Engineer: This site on a tail assembly chaperone from Actinomycetes mixes exposed leucines with charged helical faces and an acidic loop. How does a binder cover the greasy parts while accommodating the charges? Ours is a 94-residue minibinder.

The target sequence is: MTDNVIPENAIDFDAILAKRQEEVGSRDRFPLVFAGQTWWVMDPTLADDTWTEELRDLGYEQDEDGNVIEDDEGNPIELDSVDTVALVEHYLGTKQWEKFREAGGQSSYVLQALKIHLERQSDKDADGRPTQRSRSSRAIRRRSKRR

The starting design is: SKMEEFRERLDEFLEKASKLSEDDKEDRREIRKLIKEFIDFIFENFGFEEVIILAKIVIKGIVDKGLDVILFEFLYHFNVAKYEEKKRKAEEEQ

A model of the two together, with the target as the first chain:
């Protein structure tokens, strides 16, 4: 049975991804231009579950084959911090990362691109629409300043 | 109110994180702890759609303070937490 009624207030993610494909050229990545080429960086807010599970594994010790190492109790061994180069490689994917490095690309370029991308998204959300934050935050900030 | 507490915790988080060095092993452990505790607070006190909006506010705060290394640690832990919460909700509906 096909249900043609979409509930009011539903978040239509199919429409969101389709709009991104039309406007950006990718459903889940944003473009970085370097060395005369476009490199597609994962937008972590749009990443699928498989990508996210692989990201999670980067925070744990792995053997040479990329398998998460477990202690005697069967628990993965958490790293103190996630390796930045490994994160960047995951954001680009191995194939792009290899070519990006060959073109002279640096992990810092991807980090800066991600920073800029996220900053732009924050500015769009603040673009003129009232939000619960806008109305409530003004009152809260006045109280907080007295502290 | 939850939003007032969020703002106070965000200010505290950013202040504490700004004093820590990415080059120091103990400081990186403390950064991870601060991030996880703040993310836990957000997911415990707000609905899933609100969490997404609040994360953008946190990201802007991190960027505005020039705390670039914190940005990637936060993104990592937030994405993992979001995935785990999404999975938990799906299991509850089963």

Analyst: All structures and outcomes here come from computation, not experiment. The binder's helix 2 offers R29, R32 and K36 to the target's acidic loop at E78 and D80. Helix 3 meets the target helix bearing K115 and E119, while helix 4 runs from target L111 and L114 across to D49 and E53.

Engineer: What does A55->F do in the binder's helix 3?

Analyst: It is predicted to stabilize the complex, so it enters the working design. Alanine had no steady partner, whereas the ring grazes target T45, and binder L75 now rests against target P44. The added bulk may help fill the space beside that loop.

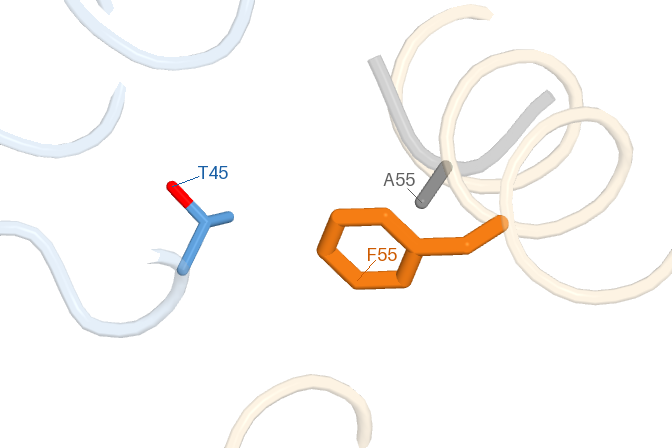
A55->F beside target T45, with the old side chain in gray, the new one in orange and target residues in blue. In every panel, a dashed line is a polar contact in that particular model; the text goes by what most predictions agree on, which may be fewer bonds.

Engineer: And V63->I in helix 3, together with F72->L in helix 4?

Analyst: The pair is predicted to stabilize the complex, and both carry forward. I63 lies against target K115 and E119, as valine did. L72 keeps target L111 but gives up L114, as does binder L75, while F55 settles onto target T45. The fit may be better, but neither substitution can be credited alone.

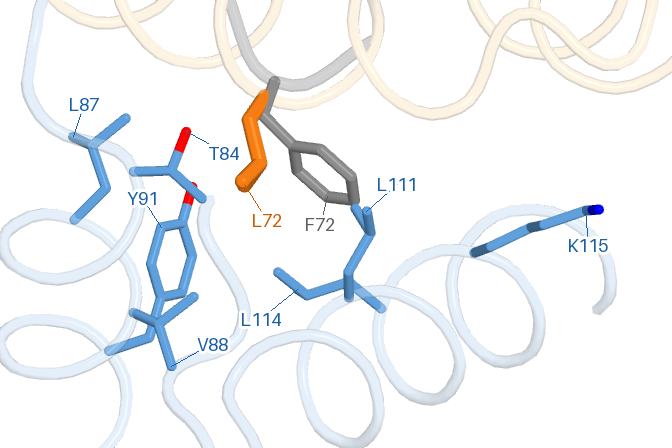
F72->L among target residues including L111, L114 and K115.

Engineer: What about N79->K in helix 4?

Analyst: That is predicted to destabilize the complex, so N79 stays. Asparagine only skimmed target P44, T52 and L55. Lysine hydrogen-bonds to the P44 backbone and presses against the other two, but binder F55 loses T45. Burying a charge there may cost more than the new contacts return.

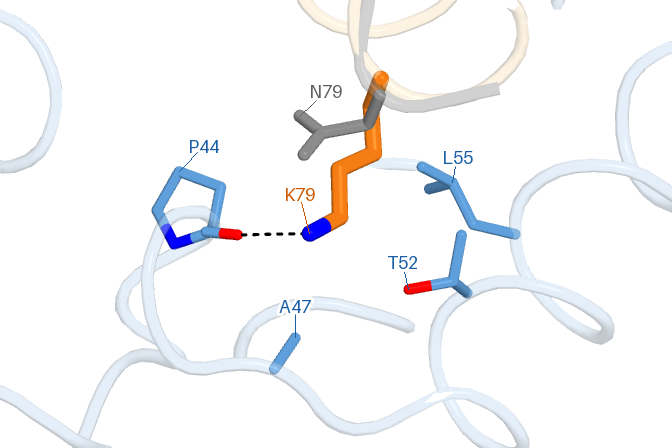
N79->K with target P44, A47, T52 and L55.

Engineer: Does V69->Y, also in helix 4, change anything?

Analyst: Predicted stability holds level, and the working design keeps valine. It had no lasting contact, and tyrosine only brushes target S81. Binder L72 gains target T84, without evident benefit.

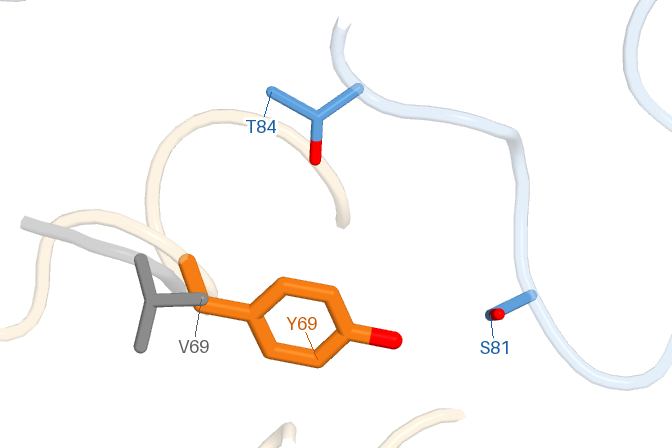
V69->Y near target S81 and T84.

Engineer: How does I59->V fare in helix 3?

Analyst: It makes no appreciable difference to the prediction, so I59 remains. Both side chains rest on target L118, suggesting that this hydrophobic contact can spare a carbon.

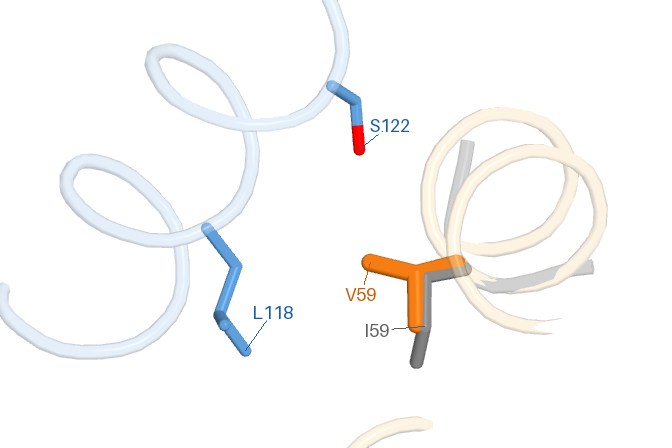
I59->V with target L118 and S122.

Engineer: And D68->E in helix 4?

Analyst: The complex is predicted to be about as stable, and D68 stays. Aspartate hydrogen-bonds to target Q112 and forms a salt bridge with K115; the longer glutamate just grazes L111 and K115. Those exposed polar links may add little, since water competes for them.

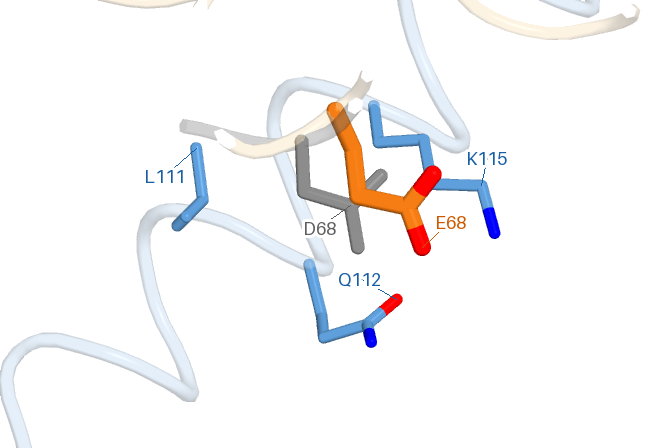
D68->E with target L111, Q112 and K115.

Engineer: What happens with K82->H, further along that helix?

Analyst: Nothing notable in predicted stability, so it is set aside. Neither residue holds a contact with the target. Binder F55 loses target T45 here too, so that loss alone probably does not explain the lysine result at position 79.

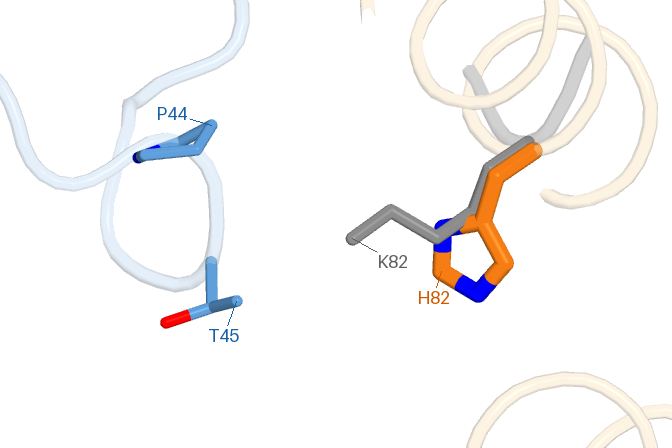
K82->H near target P44 and T45.

Engineer: How about E73->Q in helix 4?

Analyst: Glutamine is predicted to stabilize the complex and joins the working design. There, glutamate had only been skimming target S81 and V82. Glutamine nestles against both and hydrogen-bonds to the V82 backbone. Binder R32 also gains a salt bridge with target D80, and L72 reaches T84. A neutral amide plausibly suits this acidic loop better than another negative charge.

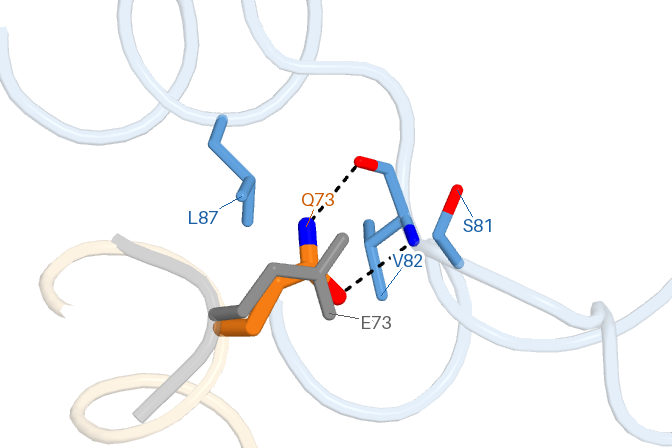
E73->Q with target S81, V82 and L87.

Engineer: What does I63->K do in helix 3?

Analyst: It is predicted to destabilize the complex, so I63 is retained. Isoleucine covers target K115 and E119, but lysine keeps only E119. Binder I59 also loses target L118, D68 loses its packing against L111, and F55 leaves T45. A positive charge near K115 may unsettle this whole patch.

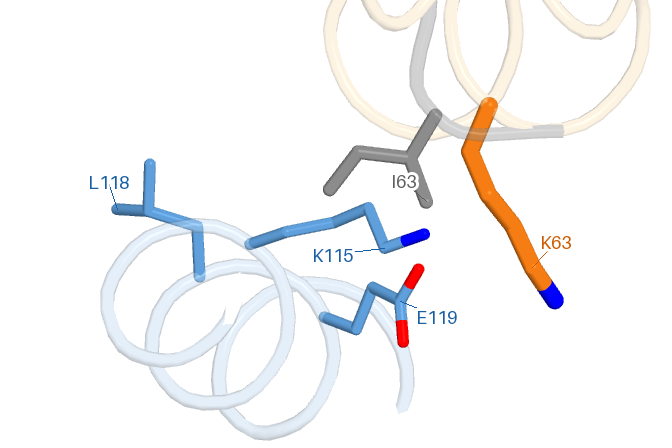
I63->K with target K115, L118 and E119.

Engineer: And R28->H in helix 2 with L71->M in helix 4?

Analyst: Together they leave predicted stability about where it was, and neither is kept. H28 sits against target D80 and S81 as arginine did, and M71 takes over leucine's contact with K115. Similar coverage may explain the tie, although binder Q73 slips off S81 and F55 off T45.

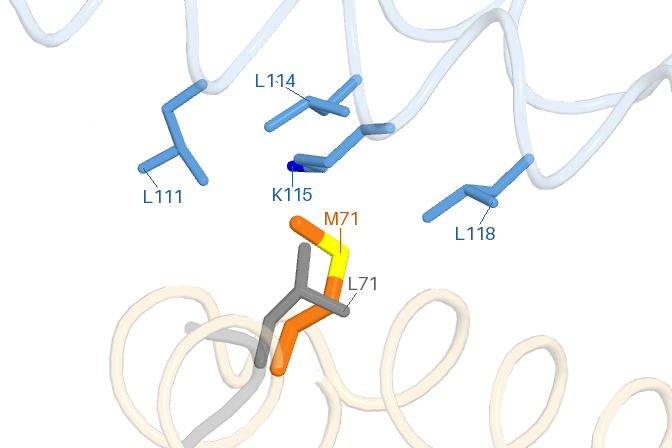
L71->M with target L111, L114, K115 and L118.

Engineer: What about reversing a charge in helix 4, with K86->D?

Analyst: The prediction is essentially unchanged, and K86 stays. Its salt bridge with target D49 disappears, and aspartate finds no partner. That pairing at the edge of the interface appears dispensable.

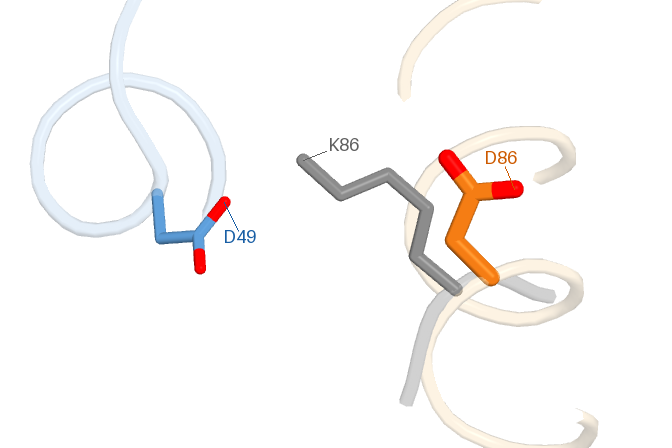
K86->D near target D49.

Engineer: How do R32->H in helix 2 and L75->E in helix 4 fare together?

Analyst: This variant is predicted to destabilize the complex and is dropped. Histidine hydrogen-bonds to target E78 but loses arginine's salt bridges with E78 and D80 and its bond to the L79 backbone. E75 trades target L118 for L114 and a hydrogen bond to Y91, while neighboring binder residues shift their contacts. The lost charge pairing, a carboxylate among leucines, or both could be responsible.

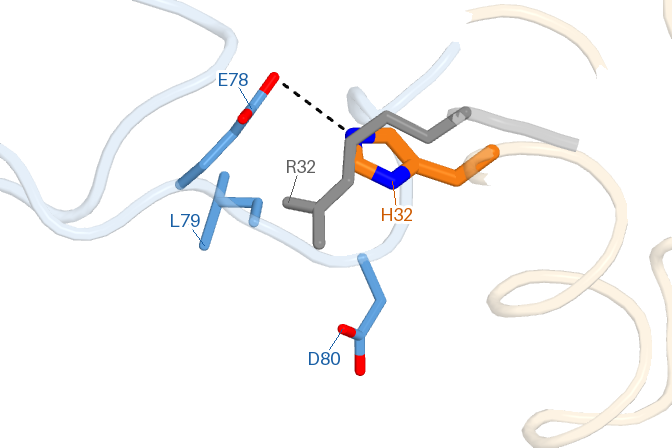
R32->H with target E78, L79 and D80.

Engineer: What does K56->F do in helix 3?

Analyst: It is neutral in the prediction, so lysine remains. The ring gives up the salt bridge with target D125 and spreads over Q121, S122 and D125, perhaps an even exchange.

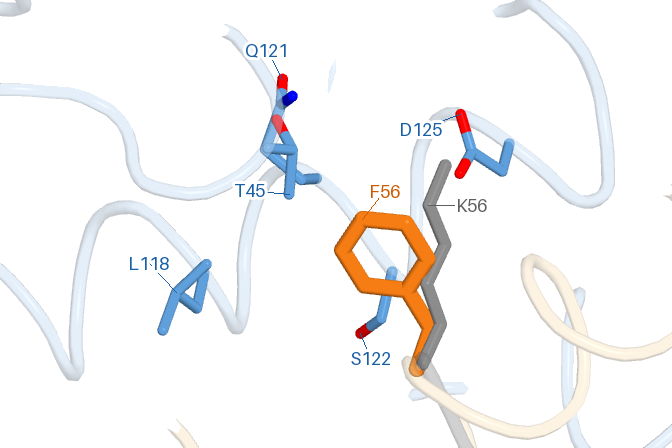
K56->F near target Q121, S122 and D125, with the old binder overlaid on the new pose.

Engineer: And R28->S in helix 2 alongside Y83->G in helix 4?

Analyst: The combination is predicted to destabilize the complex, so both are discarded. Serine keeps target D80 but loses S81. Tyrosine covered D49, T52 and E53 and hydrogen-bonded to E53, whereas glycine scarcely reaches T52. Binder K87 gains a salt bridge with E53, evidently not enough. Losing the ring is a plausible cause, and glycine also weakens helices, but the two effects are not separated.

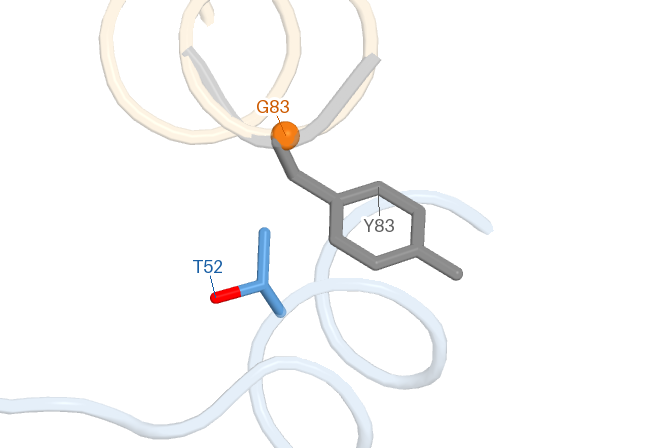
Y83->G near target T52, with the old binder overlaid on the new pose.

Engineer: What about D64->E in helix 3?

Analyst: No real change is predicted, and D64 stays. Aspartate sits near the like charge of target E119, while glutamate has no steady contact. Any repulsion relieved seems minor.

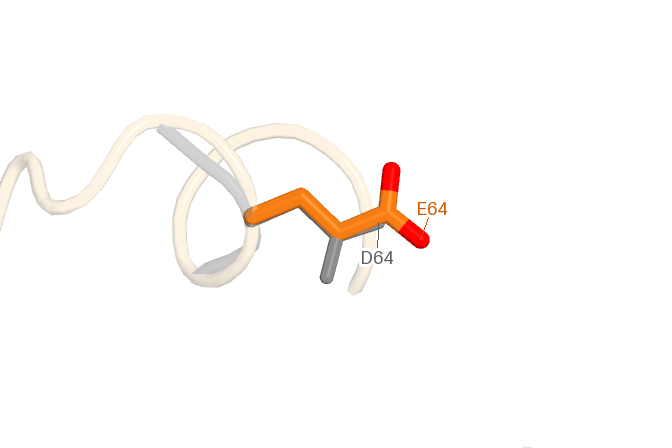
D64->E, with the old binder overlaid on the new pose and no target residue close enough to draw.

Engineer: How does K56->R in helix 3 work with E84->S in helix 4?

Analyst: Predicted stability is much the same, so neither carries forward. Arginine preserves the salt bridge with target D125 and adds contact with S122. Serine loses the bridge to target R56, but binder K87 also no longer sits near that positive charge. These changes may offset each other or simply be small.

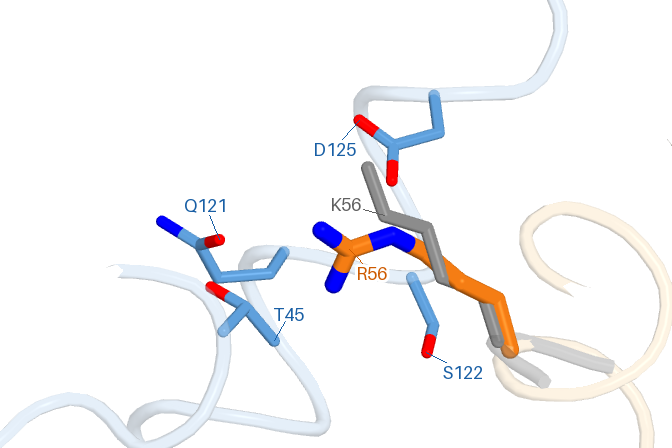
K56->R with target Q121, S122 and D125.

Engineer: And K60->A in helix 3?

Analyst: The predicted effect is negligible, and K60 remains. Lysine only brushed target S122 and D123, so there was probably little to lose; alanine still skims S122. New hydrogen bonds from binder E22 and Q73 to target S81 bring no clear gain.

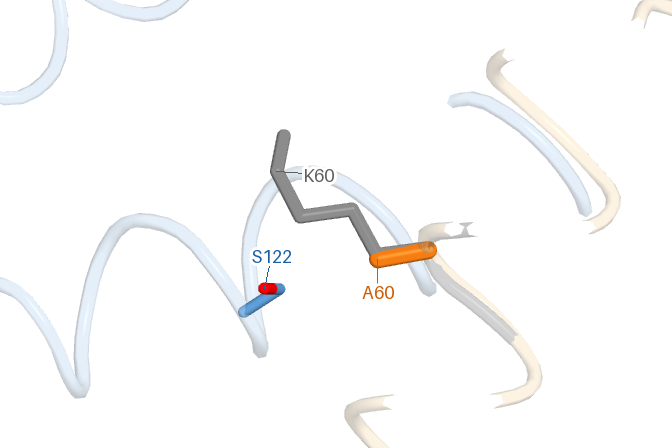
K60->A near target S122, with the old binder overlaid on the new pose.

Engineer: What does K56->T do?

Analyst: It neither stabilizes nor destabilizes the predicted complex appreciably, and is not adopted. Threonine rests on target S122 without the D125 salt bridge, while binder D68 gains a hydrogen bond to Q112 and L75 contacts L114. With phenylalanine also tolerated, position 56 seems not to need a charge.

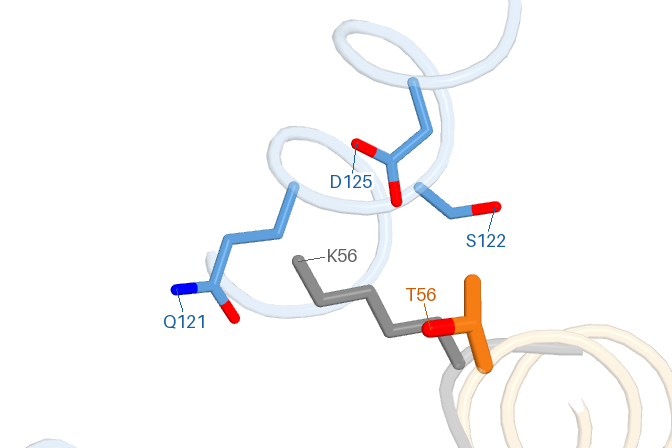
K56->T with target Q121, S122 and D125.

Engineer: Which design comes out best overall?

Analyst: The one carrying A55->F, V63->I, F72->L and E73->Q. Together they are predicted to stabilize the complex greatly relative to the start, with a confidently modelled interface.

Its sequence is: SKMEEFRERLDEFLEKASKLSEDDKEDRREIRKLIKEFIDFIFENFGFEEVIILFKIVIKGIIDKGLDVILLQFLYHFNVAKYEEKKRKAEEEQ

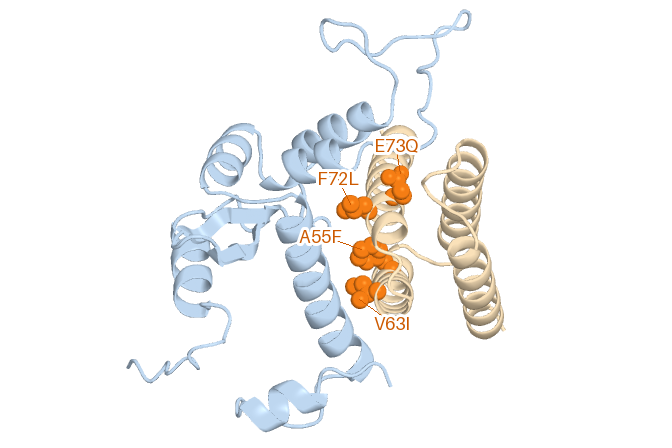
The final complex, with the target in pale blue, the binder in pale orange and side chains that differ from the start as orange spheres.

Engineer: So what does this target want from a binder?

Analyst: The predictions favor hydrophobic side chains at binder positions 59, 63, 71, 72 and 75, against the target helix from L111 to E119, and a bulky ring at 55 near T45. At the acidic loop they favor neutral glutamine at 73, probably supported by arginine at 32. Binder Y76 spans target L55, R56, G59 and V82, though no variant tests it, and Y83 looks worth keeping against D49, T52 and E53.

They disfavor lysine at 63 or 79 and, less certainly because these came in pairs, glutamate at 75 or glycine at 83. The salt bridges from binder positions 56, 68 and 86 can each be given up at little predicted cost.